Researcher: The target is a bacterial catechol 2,3-dioxygenase-like lactoylglutathione lyase family enzyme: MAAIRYIVNDVGEAVSFYTTHLGFALEQQFGPAMAILTREDLTLWVAGPLASAYRAMPDGRQPAPGGWNRIVLEVRSDLAALVSALREKEVRFRNDIVEGPGGRQILCEDPSGNAIELFEAKQA

The starting antibody Fv is: VH: QVQLVQSGAEVKKPGASVKVSCKASGYDFLFGFMHWVRQAPGQGLEWMGYIHPLWGITKYAQNFQDRVTMTRDTSISTAYMELSRLRSDDTAVYYCARPKEDLNPEDLDYWGQGTTVTVSS VL: DIVMSQSPSSLSASVGDRVTITCKSSQSYNPFYPGIIYVAWYQQKPGKSPKLLIYWNSNLYSGVPDRFSGSGSGTDFTLTISSLQPEDFATYYCQQNRSRVTFGQGTKLEIK

Co-folded model of the target and the binder:
């Protein structure tokens, strides 16, 4: 089994966000250090400041939230309506809906600034 | 002000299906899971599963996996639980319940009034 | 799934008594890190929906009297009523609420 790890500023806040807004389920939580979340066949590890994954690299670089690698959540219909609902809950977005040959997509952020892509495939 | 109002009591025969509704008001129905819990006469609480109204994502307890379907209609803020192939031991009160948004998503602080389903020949 | 084993199944007590209800989980909630323990307690009166009393092991839900308290660690958790009142005669359930919710079997608290 493989998992994706996100560095987060607060594990409880991340659990609330991913479950309430994005439909993840909490599988396990290890105090304030980390949690395991699942959504269908996707496994996400959120790791906070007390986790070993948050420790600085030997060269002093600090792991941090953000970046451009992301999980992709497929939206079956009406991406614009979903985006509008999330905006009303003050979810941050990095851009507006982008059209491409495979469909439409947009980037939102978790509370720590990690990227999440919402993707609507083109219908035949 | 949060209210979960369920559909009325039902009497069914073995082998039939039942669909219970739960209309939500006083909060944003789209965000947070809606859970279903049942209670047979004289028995404890039994979790059946949940649905996320925005995404339509469901998870069911193993005992119900092949017989339960949870759905919703976001235009009327209503969740549904349908149980098929009913047996006499499905006689129970069926509750919808939701977690409080600023707590653990599975701390169920608001409950519907319950819907009695009786399965008898 | 995590099994929640609740005891006793029933008990009789008088108004003013201190009562303790226990719940044992099949898995530990605090292996190596201090943090939130996702155990809740509910009260249910006949013909009524369950009512949340305690969340996160020891936090009192809004509007619940402070004679109710929750505690525990590892696999062992307790609900305590410090001075029983007439309105406290009910059935009590513990709950764990990781990915899949499971309830204890219930403890019926009756007037002696």
């Amino acid at each position: 089994m493989a998992a994706i790890r996100y560095i987060v500023n607060d594990v409880g806040e991340a659990v609330s966000f991913y479950t309430t807004h994005l439909g993840f389920a909490l599988e396990q939580q290890f105090g304030p250090a980390m949690a395991i979340l699942t959504r269908e066949d996707l496994t996400l590890w959120v790791a906070g400041p007390l986790a070993s994954a948050y420790r600085a690299m030997p060269d002093g670089r600090q792991p941090a939230p953000g970046g451009w690698n992301r999980i992709v959540l497929e939206v079956r219909s009406d991406l614009a309506a979903l985006v509008s609902a999330l905006r009303e809950k003050e979810v941050r977005f990095r851009n507006d809906i982008v059209e491409g040959p495979g469909g439409r997509q947009i980037l939102c952020e978790d509370p720590s600034g990690n990227a999440i892509e919402l993707f609507e495939a083109k219908q035949a | 002000q949060v209210q979960l109002v369920q559909s009325g009591a039902e009497v069914k025969k073995p082998g039939a299906s039942v669909k219970v509704s739960c209309k939500a008001s006083g909060y944003d129905f789209l965000f947070g899971f809606m859970h279903w819990v049942r209670q047979a006469p004289g028995q404890g609480l039994e979790w059946m599963g949940y649905i996320h109204p925005l995404w339509g994502i469901t998870k069911y307890a193993q005992n119900f996996q092949d017989r339960v379907t949870m759905t919703r209609d976001t235009s009327i803020s209503t969740a549904y639980m349908e149980l098929s192939r009913l047996r006499s031991d499905d006689t129970a009160v069926y509750y919808c319940a939701r977690p409080k948004e600023d707590l653990n998503p599975e701390d169920l602080d608001y409950w519907g009034q319950g819907t009695t389903v009786t399965v008898s020949s | 799934d995590i099994v929640m084993s609740q005891s006793p199944s029933s008990l009789s007590a008088s108004v003013g008594d201190r009562v303790t209800i226990t719940c044992k989980s099949s898995q530990s909630y605090n292996p190596f890190y201090p943090g939130i323990i996702y155990v809740a307690w509910y009260q249910q009166k006949p013909g009524k929906s369950p009512k949340l009393l305690i969340y996160w092991n020891s936090n009192l839900y809004s509007g619940v009297p402070d004679r109710f308290s929750g505690s525990g660690s590892g696999t062992d958790f307790t609900l305590t009523i410090s001075s029983l009142q007439p309105e406290d005669f009910a059935t009590y359930y513990c709950q764990q609420n990781r990915s899949r919710v499971t309830f204890g079997q219930g403890t019926k608290l009756e007037i002696k």

Where does it sit?

Modeller: All structures and binding outcomes here are computed, and none has been measured. H: and L: mark the antibody's heavy and light chains, unprefixed residues are the target's, and numbering runs sequentially along each chain.

The heavy chain covers helical residues T19 to L22 and L82, A85, L86 and K89, chiefly through H:F31, H:H52 and H:W55. The light chain meets the strand from L26 to F30. Each variant is compared with the parent sequence, the best design so far.

Researcher: Can I order H:L54E with H:I57W without worrying about losing binding?

Modeller: No, predicted binding drops sharply. In the parent's CDR-H2, H:L54 rests against L82 and H:I57 against R39, but the variant cannot be placed reliably. A charge beside leucine or an oversized ring could be responsible.

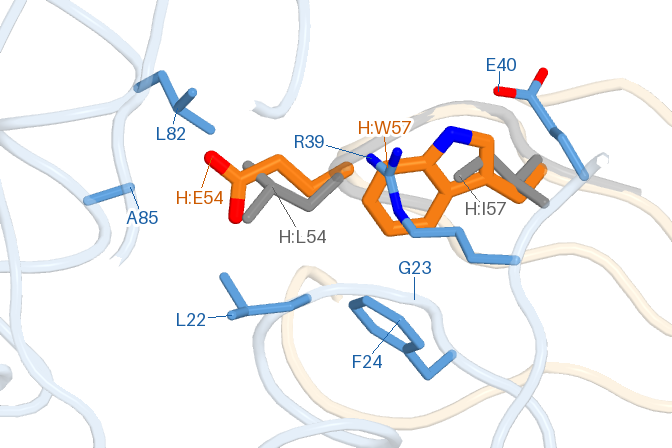
H:L54E and H:I57W laid onto the parent's pose near R39, E40 and L82, with old side chains gray, new ones orange and target residues blue. These views use one predicted model apiece and draw its polar contacts as dashes; only those that persist from model to model count as bonds in the text.

Researcher: Summarise the binding consequence of H:F31L with H:I57P.

Modeller: Greatly reduced binding is predicted. H:F31, in CDR-H1, nestles among T20, H21, A85, L86 and K89, and no dependable pose emerges after the mutations. Leucine may underfill that space, or proline may distort CDR-H2 near R39.

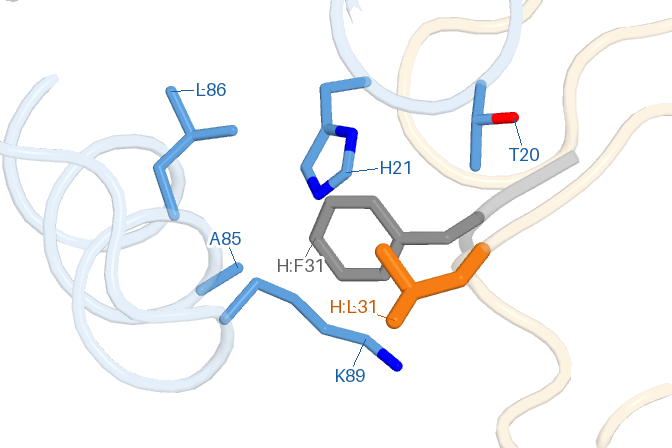
H:F31L laid onto the parent's pose among T20, H21, A85, L86 and K89.

Researcher: Does H:F33H cost us anything?

Modeller: No, it gains predicted binding and joins the parent sequence. This CDR-H1 phenylalanine touches T19, G23 and F24. Histidine keeps only G23, while H:I57 picks up E40. A smaller, polar ring may suit the nearby backbone, though the contacts alone don't explain the gain.

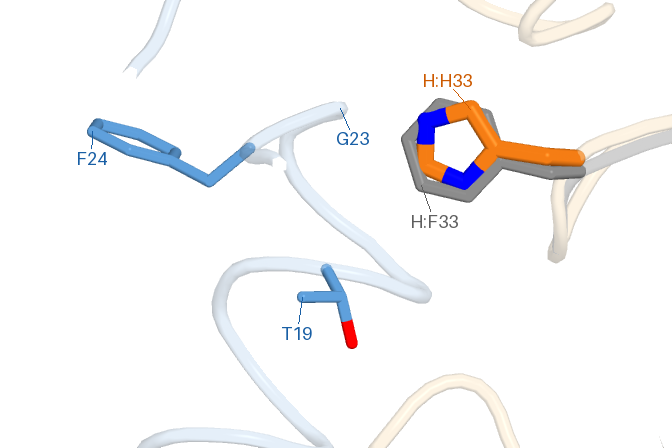
H:F33H beside T19, G23 and F24.

Researcher: Is L:Y38F an upgrade over the parent sequence?

Modeller: No, it's predicted to be a sideways move, so tyrosine stays. The CDR-L1 ring still lies against L26 and Q29 and adds Q28, but loses its hydrogen bond to Q29, and H:F31 leaves T20. A new backbone hydrogen bond between L:I36 and Q29 may compensate.

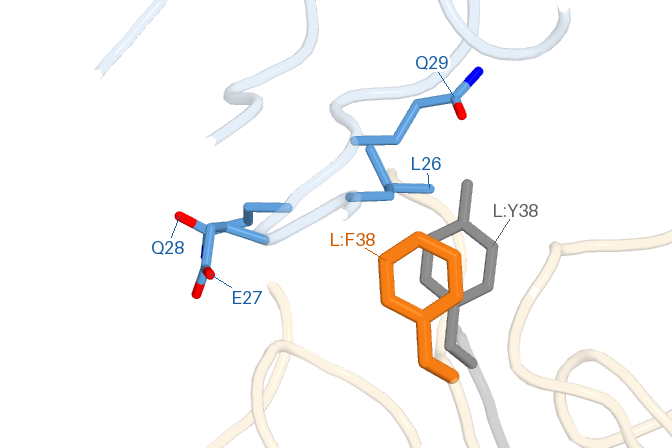
L:Y38F beside L26, Q28 and Q29.

Researcher: Is H:G32N with H:L54H expected to keep, gain or lose binding?

Modeller: It is expected to lose a great deal. In the parent, H:G32 in CDR-H1 bonds backbone to backbone with T20, and H:L54 now touches L86. The variant has no trustworthy pose. Asparagine may crowd the close approach that glycine allows, or histidine may suit the hydrophobic helix face poorly.

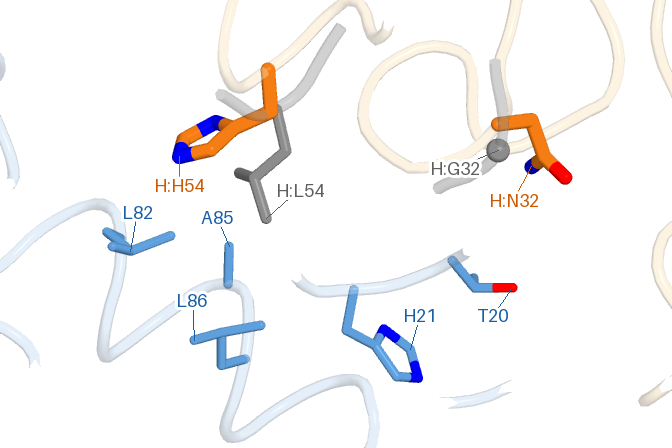
H:G32N and H:L54H near T20, H21, L82 and L86.

Researcher: Can I safely order L:Y33F?

Modeller: Yes, predicted binding holds steady, though the parent sequence stays unchanged. Either ring at this CDR-L1 position leans on F30, which suggests that the hydroxyl adds little.

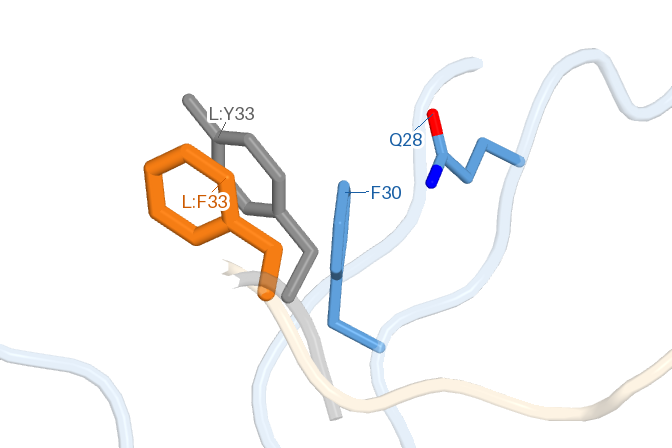
L:Y33F beside Q28 and F30.

Researcher: Sum up what H:H52L does to binding.

Modeller: Much weaker binding is predicted. This CDR-H2 histidine hydrogen-bonds to the backbone of T19 and T20 and sits against G23. Leucine cannot make those bonds and only grazes G23. H:F31 and H:G32 also lose their T20 contacts, and H:D28 its packing against K89, so histidine probably helps position the neighbouring loop.

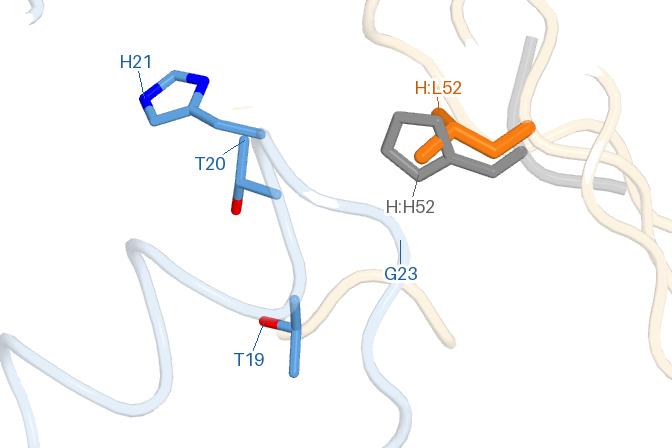
H:H52L beside T19, T20, H21 and G23.

Researcher: Is there any cost to H:I57V with L:G35I?

Modeller: No, modelled binding improves, and both are carried forward. Valine keeps isoleucine's contacts with R39 and E40 using a smaller side chain. In CDR-L1, L:G35 skims Q29 to G31, whereas L:I35 skims Q28. These small shifts don't explain the gain, and neither mutation can take the credit alone.

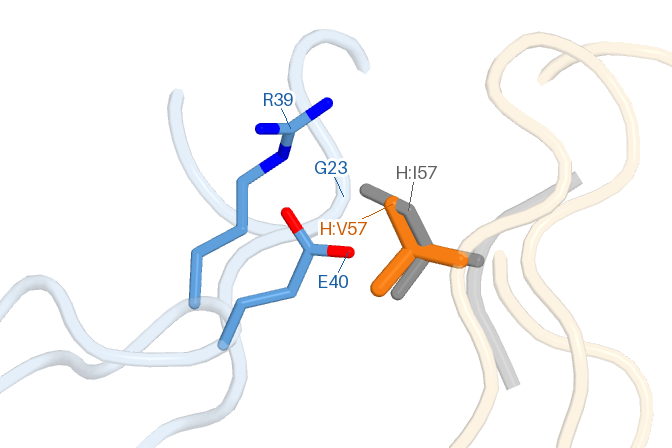
H:I57V beside G23, R39 and E40.

Researcher: Is H:L54F with L:R98A an upgrade?

Modeller: No, it's a predicted downgrade. L:R98, in CDR-L3, hydrogen-bonds to Q28 and the backbone of E27, which alanine scarcely reaches. H:F54 touches L82 where leucine touches L86, and H:H33 leaves G23. New contacts appear elsewhere, including with F30 and M34. Losing the arginine's bonds may outweigh them, but the two mutations aren't separated.

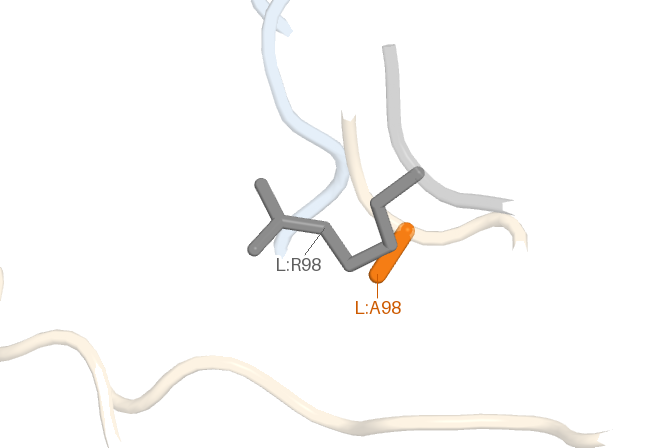
L:R98A with the parent laid onto the variant's pose and no target residue close enough to be drawn.

Researcher: Should H:D28G with L:F32Y keep, gain or lose binding?

Modeller: It is expected to lose binding. H:D28, in CDR-H1, forms a salt bridge with K89, and L:F32, in CDR-L1, touches M1. Neither replacement holds a lasting contact. Removing the charge pair is a plausible cause, though both mutations may contribute.

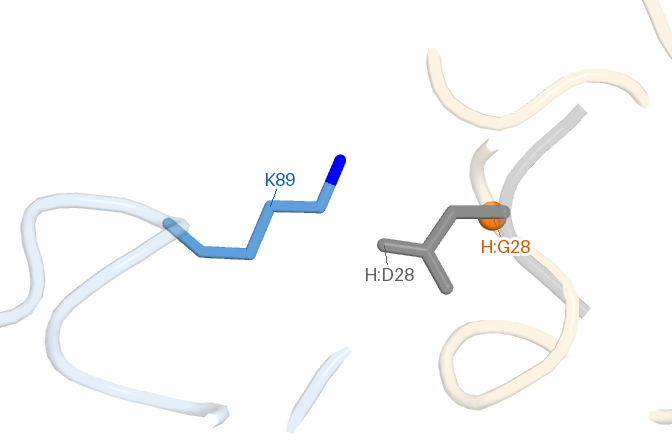
H:D28G beside K89.

Researcher: Can I order L:F32Y with L:S99T without risking binding?

Modeller: No, computed binding drops. Tyrosine again gives up M1. In CDR-L3, L:S99 sits against E27, while threonine only brushes L26 and E27, perhaps because its extra methyl fits poorly. L:F32Y is shared with the previous variant, which makes it suspect without isolating it.

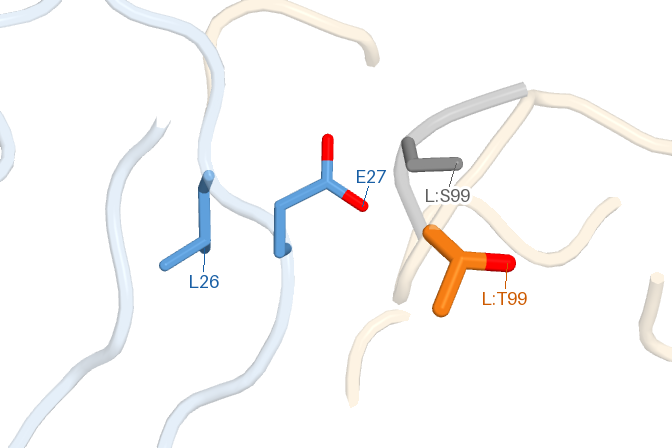
L:S99T beside L26 and E27.

Researcher: What is the binding consequence of H:E106Q with L:P34I?

Modeller: Enhanced binding is predicted, and both enter the parent sequence. H:E106, in CDR-H3, hardly reaches A25 and L26, whereas glutamine hydrogen-bonds to the L26 backbone. In CDR-L1, L:P34 grazes Q28 and F30, whereas isoleucine bonds to Q28 through its own backbone. H:F31 loses T20.

Both mutations supply a hydrogen-bond donor: a side-chain amide in one case, and the backbone NH that proline lacks in the other. Either may help grip this strand.

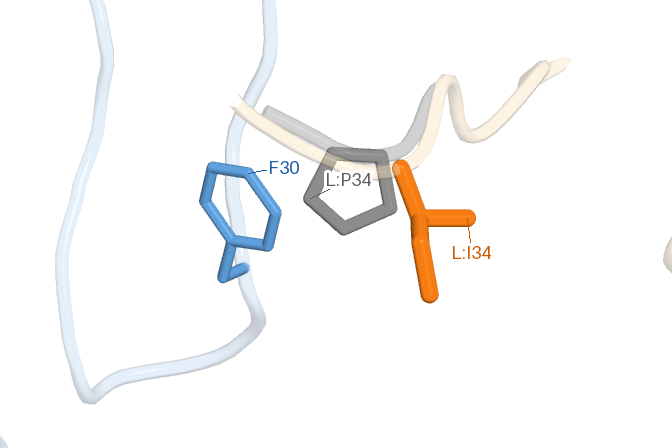
L:P34I beside F30.

Researcher: Does H:H52L cost us anything on this parent?

Modeller: Yes, the predicted loss is large. The hydrogen bonds to T19 and T20 again give way to glancing contacts. H:H33 also loses G23, H:Y50 loses A25 and H:V57 loses E40. The added bonds along the strand apparently cannot replace this anchor.

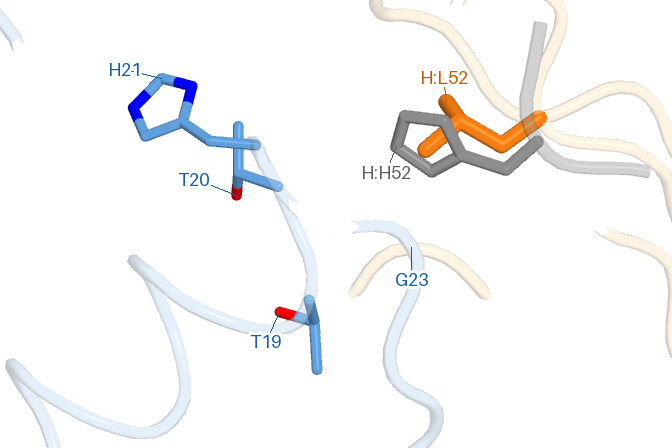
H:H52L near T19, T20, H21 and G23.

Researcher: Would you expect H:F31Y with L:I35N to keep, gain or lose binding?

Modeller: It is predicted to lose heavily. H:Y31 keeps H21 and K89, adds T20 and hydrogen-bonds to the A85 backbone, but gives up phenylalanine's packing against A85 and L86. L:N35 brushes G31 and P32 instead of Q28.

Elsewhere, L:Y38 and L:R98 gain packing along the strand, while H:P105 and H:Q106 lose L26 and L:F32 loses M1. The hydroxyl may shift the antibody by displacing the ring from its hydrophobic seat, although asparagine could also be responsible.

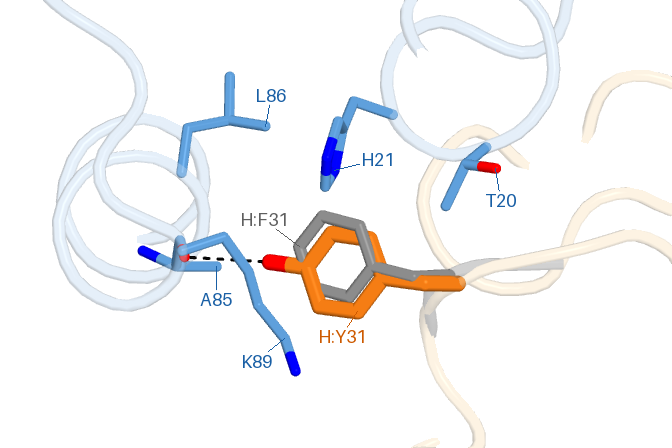
H:F31Y among T20, H21, A85, L86 and K89.

Researcher: Which design ranks highest overall?

Modeller: The one carrying H:F33H, H:I57V, H:E106Q, L:P34I and L:G35I. It is predicted to bind far better than the start, with a confidently modelled interface: VH: QVQLVQSGAEVKKPGASVKVSCKASGYDFLFGHMHWVRQAPGQGLEWMGYIHPLWGVTKYAQNFQDRVTMTRDTSISTAYMELSRLRSDDTAVYYCARPKEDLNPQDLDYWGQGTTVTVSS VL: DIVMSQSPSSLSASVGDRVTITCKSSQSYNPFYIIIIYVAWYQQKPGKSPKLLIYWNSNLYSGVPDRFSGSGSGTDFTLTISSLQPEDFATYYCQQNRSRVTFGQGTKLEIK

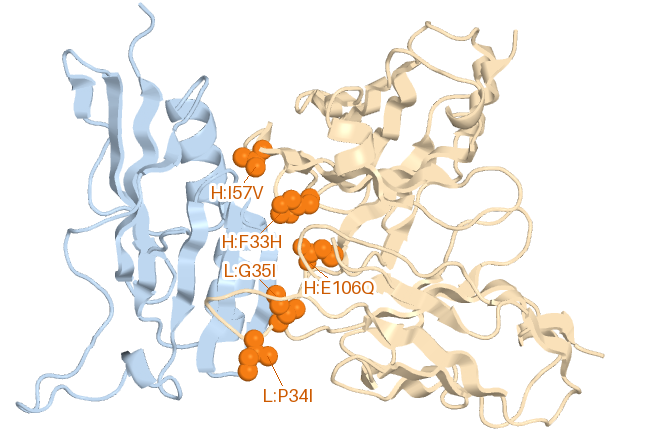
The final complex, with the target pale blue, the antibody pale orange and side chains that differ from the start as orange spheres.

Researcher: What does this target want from a binder?

Modeller: At the helices, the predictions favor hydrophobic rings beside a polar anchor. H:F31 lies against H21, A85, L86 and K89, while H:W55, never varied, contacts L22, L73, V75, L82 and L118. The clearest single requirement is histidine at H:52, bonding to the backbone of T19 and T20. Around it, the favored design has an acid at H:28 facing K89, glycine at H:32, histidine at H:33 and modest aliphatic side chains at H:54 and H:57.

Along the strand, they favor hydrogen bonds from H:Q106, L:R98, L:S99 and the backbone of L:I34. Tyrosine and phenylalanine fare alike at L:33 and L:38.

They argue against leucine at H:52. With less certainty, because those mutations come in pairs, they also discourage replacing H:F31, H:G32 or H:L54, putting tryptophan or proline at H:57, removing the charges of H:D28 or L:R98, and adding a hydroxyl to L:F32.